# Fitting a minibinder to dihydroneopterin aldolase

A surface that mixes oily and polar side chains poses two problems at once: a binder must cover the greasy parts without stranding polar groups that were content in water. This site on 7,8-dihydroneopterin aldolase from Synechococcales is such a surface, with tryptophans, leucines and prolines among glutamines and charged residues.

The target sequence: MSAEARAADVYSDQILVRGLRLWAHVGVLEQERQLGQWFELDLTLAADLSRAAREDDLAASLDYSLLITALQQLARATVCLTLEQFSERILERAEQLYGAVPIQLELRKCSPPVPGFGGQVAVRRQRRWPAAAESASGAAGFPHG

The starting minibinder, 63 residues long: MDFEDYLKKYKNYTEEDLEAEGISLDDDNFYVYGPWESEDGKYRIYILVSKKTGKVYVVIVRK

The predicted pose of the binder on its target:
């Protein structure tokens, strides 16, 4: 596979996992780490899906059920202080499953125990995600000049 | 540790237990953290920290 072919594959298609609920032991309060709480994950994988679509072949695609199960298991075993560290473990597990796939995620702590806050806290992470802006020599984002 | 194991191992309070000590979930003498839910959604969890003493109460409320 040439470098140009891999780059095109990275941009062409995506698999989205939206609203994945994860139970994990993450937070600065000891009781958060002891008891656990719910998090929610949105995750996007970039891959060329054209062969799977033509051939109706799961092996030519990314098996999202494998990812969902692995992340649920990872989360239950996760004890750490920060949402950032938890998100890093999620990225690492996705890499273990799929290799160097471009990935984005948003990880939300559903009920952060901040007095009077009532909202959510989240981090967004990405790895190997294609840049929106192209180099000056390859200004593909502006094909009309 | 799962929720049931936590309840067996660590001191925790029902709302009735708090009332017996003269404390309510809206008591201005406490910092109140939470609620969040147990995994199965049957319980709400609060952490109360006394402003005066720093004592921590883990409060488990059945929904």
């Amino acid at each position: 596979m040439s470098a140009e072919a891999r780059a095109a594959d990275v941009y062409s298609d995506q698999i989205l996992v939206r609203g994945l609920r994860l139970w994990a032991h993450v937070g600065v309060l000891e009781q958060e780490r002891q008891l656990g709480q719910w998090f929610e994950l949105d995750l996007t994988l970039a891959a060329d899906l054209s062969r799977a679509a033509r051939e109706d072949d799961l092996a030519a695609s990314l098996d999202y059920s494998l990812l969902i199960t692995a992340l649920q298991q990872l989360a239950r075993a996760t004890v750490c202080l920060t949402l950032e560290q938890f998100s890093e473990r999620i990225l690492e597990r996705a890499e273990q499953l799929y290799g160097a796939v471009p990935i984005q995620l948003e990880l939300r702590k559903c009920s952060p125990p901040v007095p009077g806050f009532g909202g959510q806290v989240a981090v967004r992470r990405q790895r190997r995600w294609p840049a929106a802006a192209e180099s000056a020599s390859g200004a593909a984002g502006f094909p009309h000049g | 540790m799962d929720f049931e194991d936590y309840l067996k191992k660590y001191k925790n309070y029902t709302e009735e237990d708090l009332e017996a000590e003269g404390i309510s979930l809206d008591d201005d003498n406490f910092y109140v953290y939470g609620p969040w839910e147990s995994e199965d959604g049957k319980y709400r969890i609060y952490i109360l920290v006394s402003k005066k003493t720093g004592k921590v109460y883990v409060v488990i409320v059945r929904k």

Every structure and change in binding described here is computed, not measured. Each candidate makes one replacement in the binder and is compared with the running best, initially the starting design.

## 1. W36->N

The binder's W36, on its second strand, lies against target L35 and Q37 and hydrogen-bonds to the backbone of target G36. Does W36->N lose affinity?

No, predicted affinity is preserved, and the running best stands. Asparagine gives up target L35 and G36 but hydrogen-bonds to target Q37, while binder I47 reaches target L29. These gains may offset the missing ring.

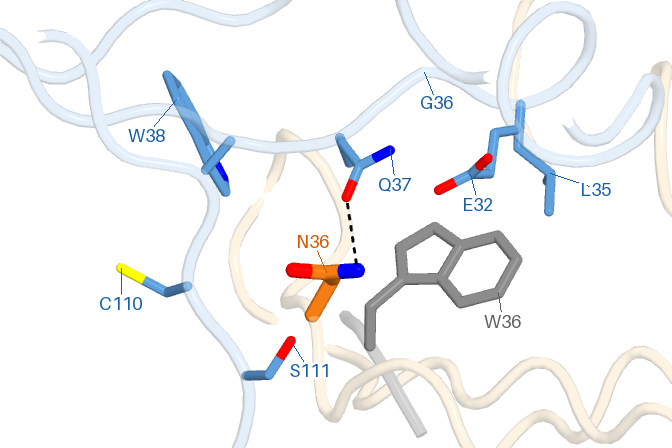
W36->N near target L35, G36 and Q37, with the old side chain gray, the new one orange and target residues blue. Throughout, dashed lines are the polar contacts of just the one model drawn; the text follows the consensus of the predictions, so the two can differ.

## 2. E39->S

Binder E39, in a loop, rests against target W23 and W38, hydrogen-bonds to the latter through its backbone, and forms a salt bridge with target R76. What does E39->S do to binding?

It impairs predicted binding severely, leaving no reliable bound arrangement. Serine probably lacks both the length to cover the tryptophans and the charge to pair with arginine.

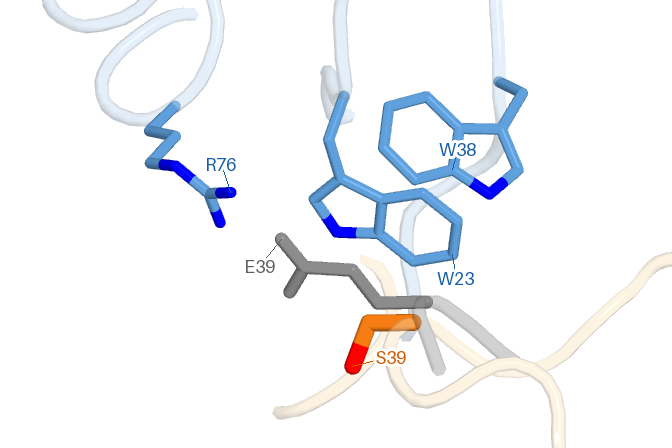
E39->S laid onto the earlier design's pose, with target W23, W38 and R76.

## 3. S38->E

Binder S38, on the second strand, only grazes target W23 and W38. Does S38->E improve or worsen binding?

It worsens predicted binding sharply, and the binder cannot be placed with confidence. An extra negative charge may be costly so near the aromatic rings and binder E37 and E39.

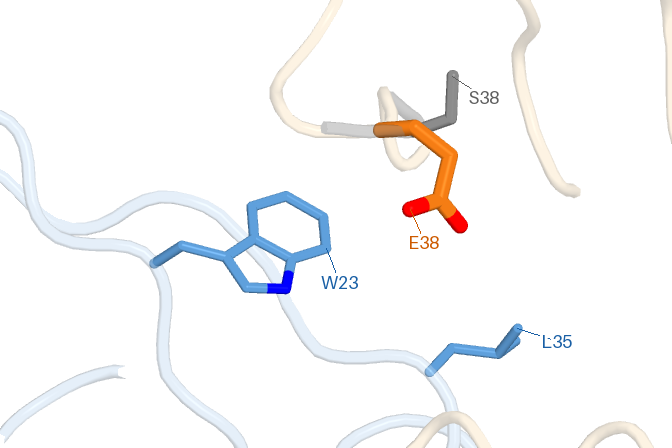
S38->E laid onto the earlier design's pose, with target W23 and L35.

## 4. F3->W

In the binder's first helix, F3 leans on target L35. Would I regret ordering F3->W?

Probably, since predicted binding gets worse. Tryptophan still touches target L35, but binder I45 no longer does. The larger ring may disturb the shared packing around that leucine.

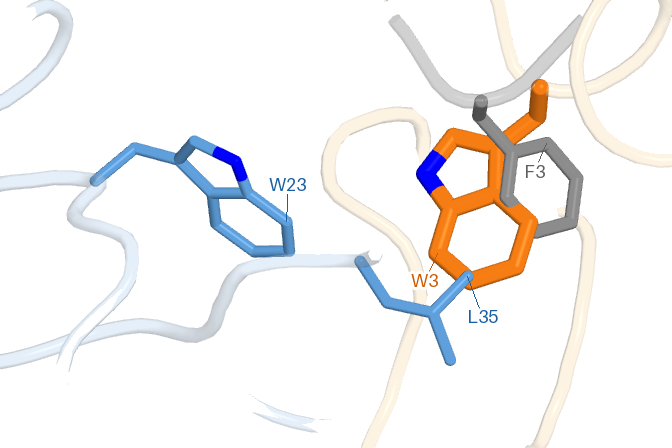
F3->W with target W23 and L35.

## 5. V56->Q

Binder V56, on the fourth strand, brushes target Q31. Can I order V56->Q without worrying about binding?

No, binding is expected to drop. Glutamine hydrogen-bonds to target Q31, but binder W36 loses its bond to the backbone of target G36. Making room for the new bond may shift the rest of the interface.

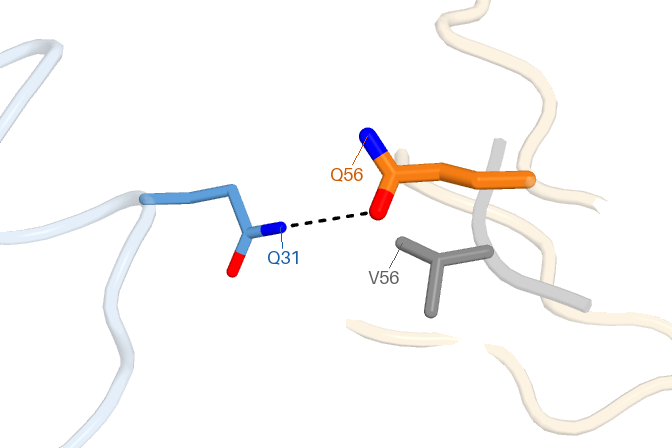
V56->Q with target Q31.

## 6. V56->A

Alanine shortens the same binder valine, with its light touch on target Q31. Does V56->A bind more tightly than the running best?

No, it is modelled to bind about as tightly, and the valine stays. Alanine makes no lasting target contact, suggesting that the original touch contributes little.

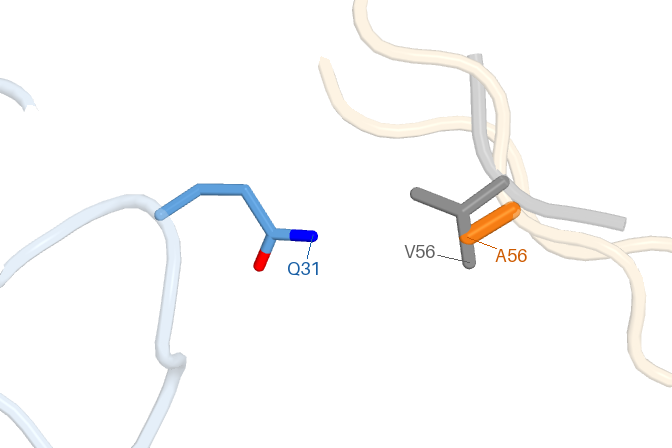
V56->A with target Q31.

## 7. P35->A

Binder P35, in the loop before the second strand, has only marginal contact with target S111. Does P35->A lose affinity?

Yes, the predicted loss is large, with no convincing docked structure. So faint a contact cannot explain that. Proline restricts the backbone and may hold this loop in shape.

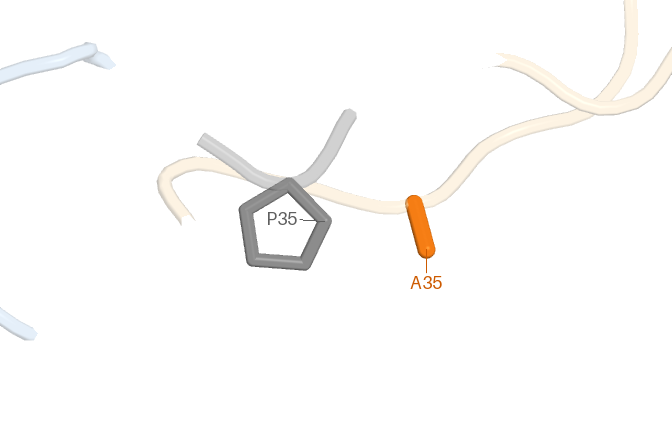
P35->A, with no target residue close enough to be drawn.

## 8. E39->Q

Glutamine is a neutral lookalike of binder E39, which engages target W23, W38 and R76. How does E39->Q affect binding?

It impairs predicted binding. Q39 still covers both tryptophans, but the salt bridge and backbone hydrogen bond disappear. Since serine fares worse still, length and charge both appear to matter.

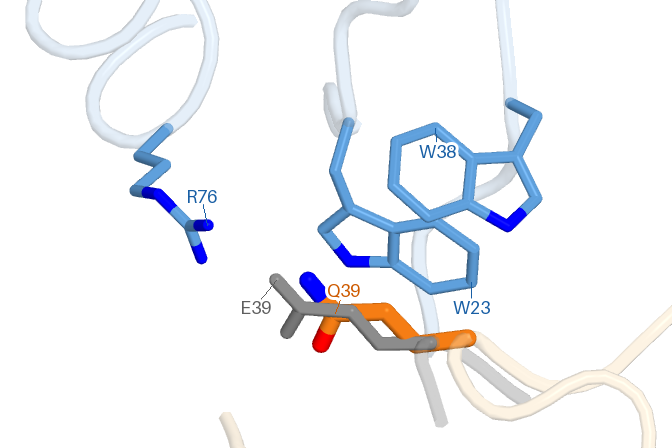
E39->Q with target W23, W38 and R76.

## 9. E37->D

Binder E37, on the second strand, skims target W23. Does E37->D help or hurt binding?

Neither: the prediction is neutral, and the running best is unchanged. D37 hydrogen-bonds to target W38 through its backbone, to no evident benefit. The acid's length seems unimportant here.

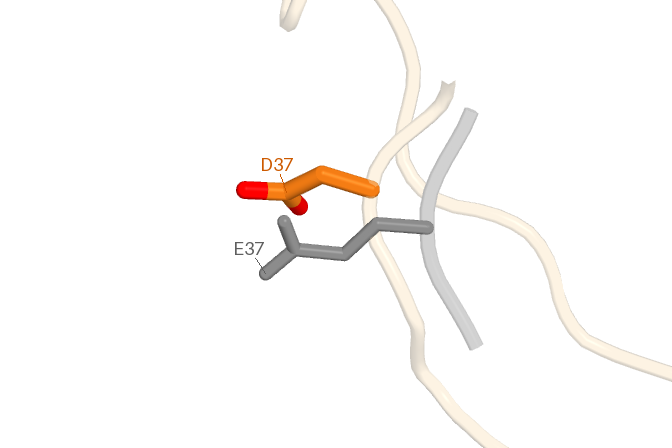
E37->D, with no target residue near enough to show.

## 10. G34->L

Binder G34, just before the loop's proline, makes glancing contact with target P113. Is G34->L an order I would regret?

Probably, as predicted binding falls steeply and no trustworthy complex emerges. Leucine may be too bulky, or unable to adopt a backbone bend that glycine allows.

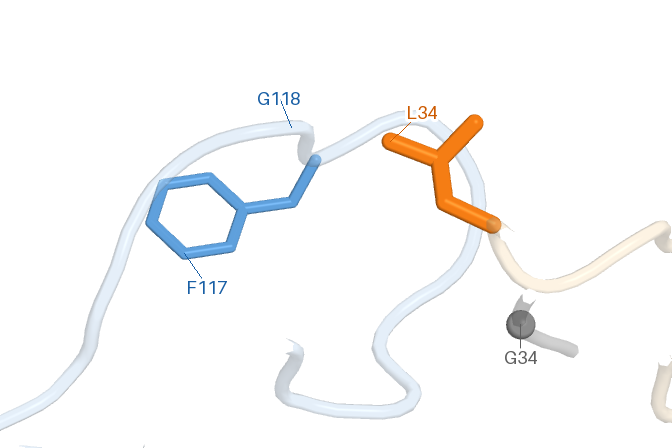
G34->L with target F117 and G118.

## 11. S38->G

Glycine removes the side chain of binder S38, which sits at the fringe of target W23 and W38. Is S38->G safe to order?

No, binding is expected to drop heavily, and the binder's placement becomes uncertain. Serine's faint contacts do not account for this. Glycine may loosen the strand leading into binder E39.

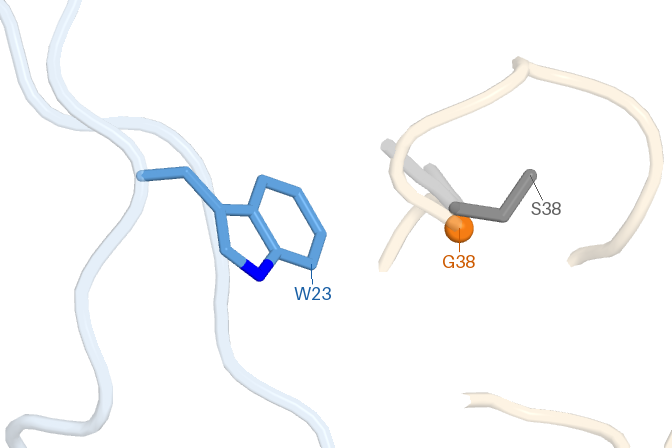
S38->G with target W23.

## 12. W36->Y

Tyrosine puts a smaller, hydroxyl-bearing ring in place of binder W36, which contacts target L35, Q37 and the G36 backbone. Does W36->Y bind more tightly than the running best?

Yes, it is predicted to bind much more tightly and becomes the running best. Y36 hydrogen-bonds to target E32 and nestles against target E32, Q37 and S111. The backbone of binder P35 also bonds to target S111, though binder I45 leaves target L35.

Tyrosine seems to combine a ring's packing surface with a hydrogen-bond donor that reaches the glutamate, a bond neither tryptophan nor asparagine makes.

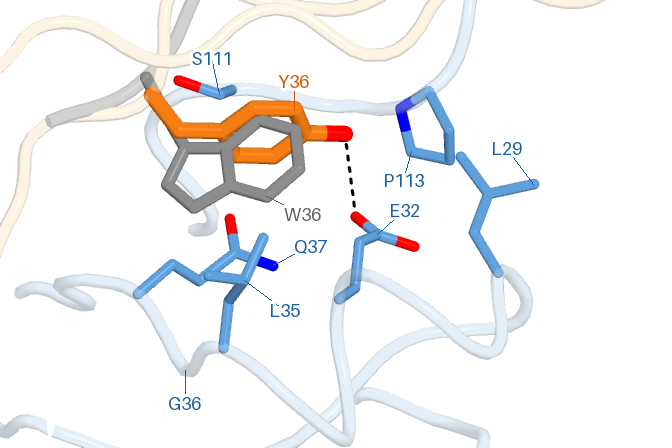
W36->Y with target E32, L35, Q37 and S111.

## 13. S38->T

With Y36 carried forward, threonine adds a methyl group to binder S38, still in slight contact with target W23 and W38. Does S38->T lose affinity?

Yes, predicted affinity falls. T38 grazes target W23, L35 and W38. Elsewhere, binder M1 gains packing and a backbone hydrogen bond with target Q34, and binder Y6 bonds to the backbone of target Q31. These gains leave the decline unexplained, though branching next to the backbone may fit poorly.

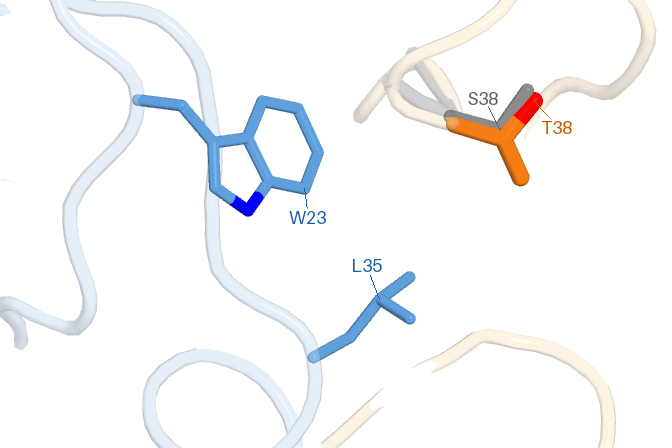
S38->T with target W23 and L35.

## 14. Y10->Q

Binder Y10, in the loop after the first helix, lies against target Q34. What happens to binding with Y10->Q?

Predicted binding weakens. Glutamine scarcely reaches target Q34, and binder V58 loses contact with target Q31. A broad ring probably supports this target helix better than a flexible amide does.

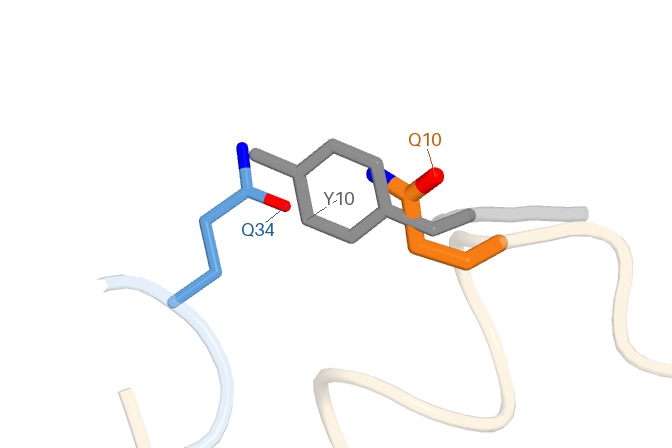
Y10->Q with target Q34.

## 15. Y33->F

Binder Y33, on the first strand, sits against target L29, P113 and P115. Does Y33->F improve or worsen binding?

It looks neutral in the prediction, so the tyrosine stays. Phenylalanine keeps the same partners, suggesting that the ring does the work on this nonpolar patch.

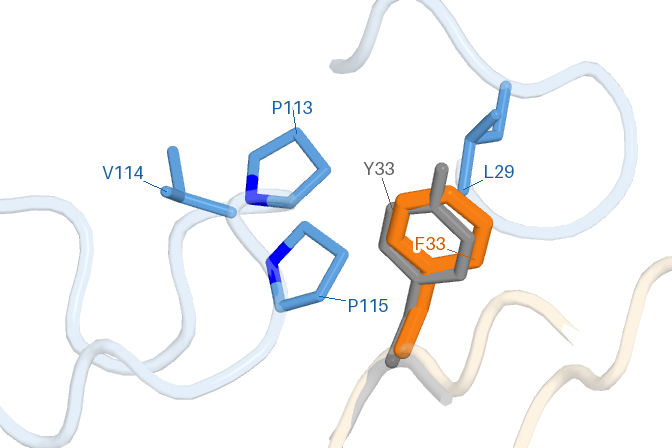
Y33->F with target L29, P113 and P115.

## 16. S38->Q

Glutamine offers a longer, neutral side chain in place of binder S38, on the edge of target W23 and W38. Would I regret ordering S38->Q?

No, predicted binding improves, making this the running best. Q38 still only grazes the tryptophans, while binder P35 gains target P112 and binder Y33 loses target P113. The contacts offer no clear explanation. Glutamine may suit the strand by avoiding glutamate's charge, glycine's floppiness and threonine's branching, although glutamate and glycine were tried only before Y36 arrived.

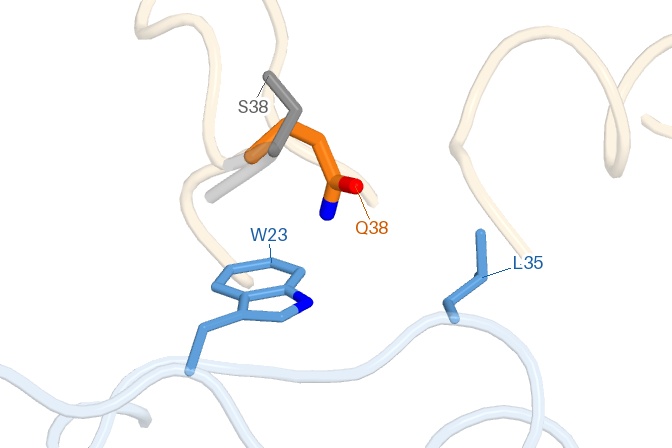
S38->Q with target W23 and L35.

## What this target wants

The best design overall carries W36->Y and S38->Q. It is predicted to bind far better than the start, with a confidently modelled interface.

Its sequence: MDFEDYLKKYKNYTEEDLEAEGISLDDDNFYVYGPYEQEDGKYRIYILVSKKTGKVYVVIVRK

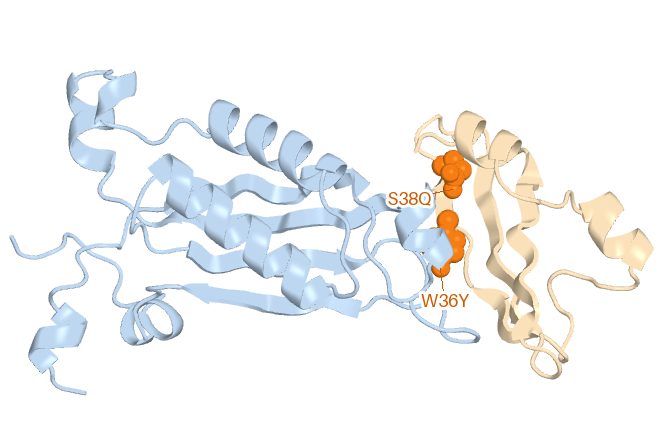
The whole final complex, with the target pale blue, the binder pale orange and side chains that differ from the start as orange spheres.

The predictions favor tyrosine at binder position 36, bonding to target E32, and glutamate at 39, covering target W23 and W38 while pairing with target R76. At binder position 38 they prefer glutamine, and they favor keeping G34 and P35 in the preceding loop, probably for its shape.

Aromatic rings supply much of the remaining modelled interface. Binder Y6 and Y10 meet target Q34, and binder Y31 and Y33 meet target P115, with phenylalanine serving equally well at 33. The binder's aliphatic I47, V56 and V58 gather around target Q31, though 56 tolerates alanine.

The predictions argue against removing the charge at binder position 39, enlarging F3 to tryptophan, putting glutamine at 10 or 56, or using glutamate, glycine or threonine at 38. They also counsel care with residues that hardly touch the target, since several of the largest computed losses come from replacing them.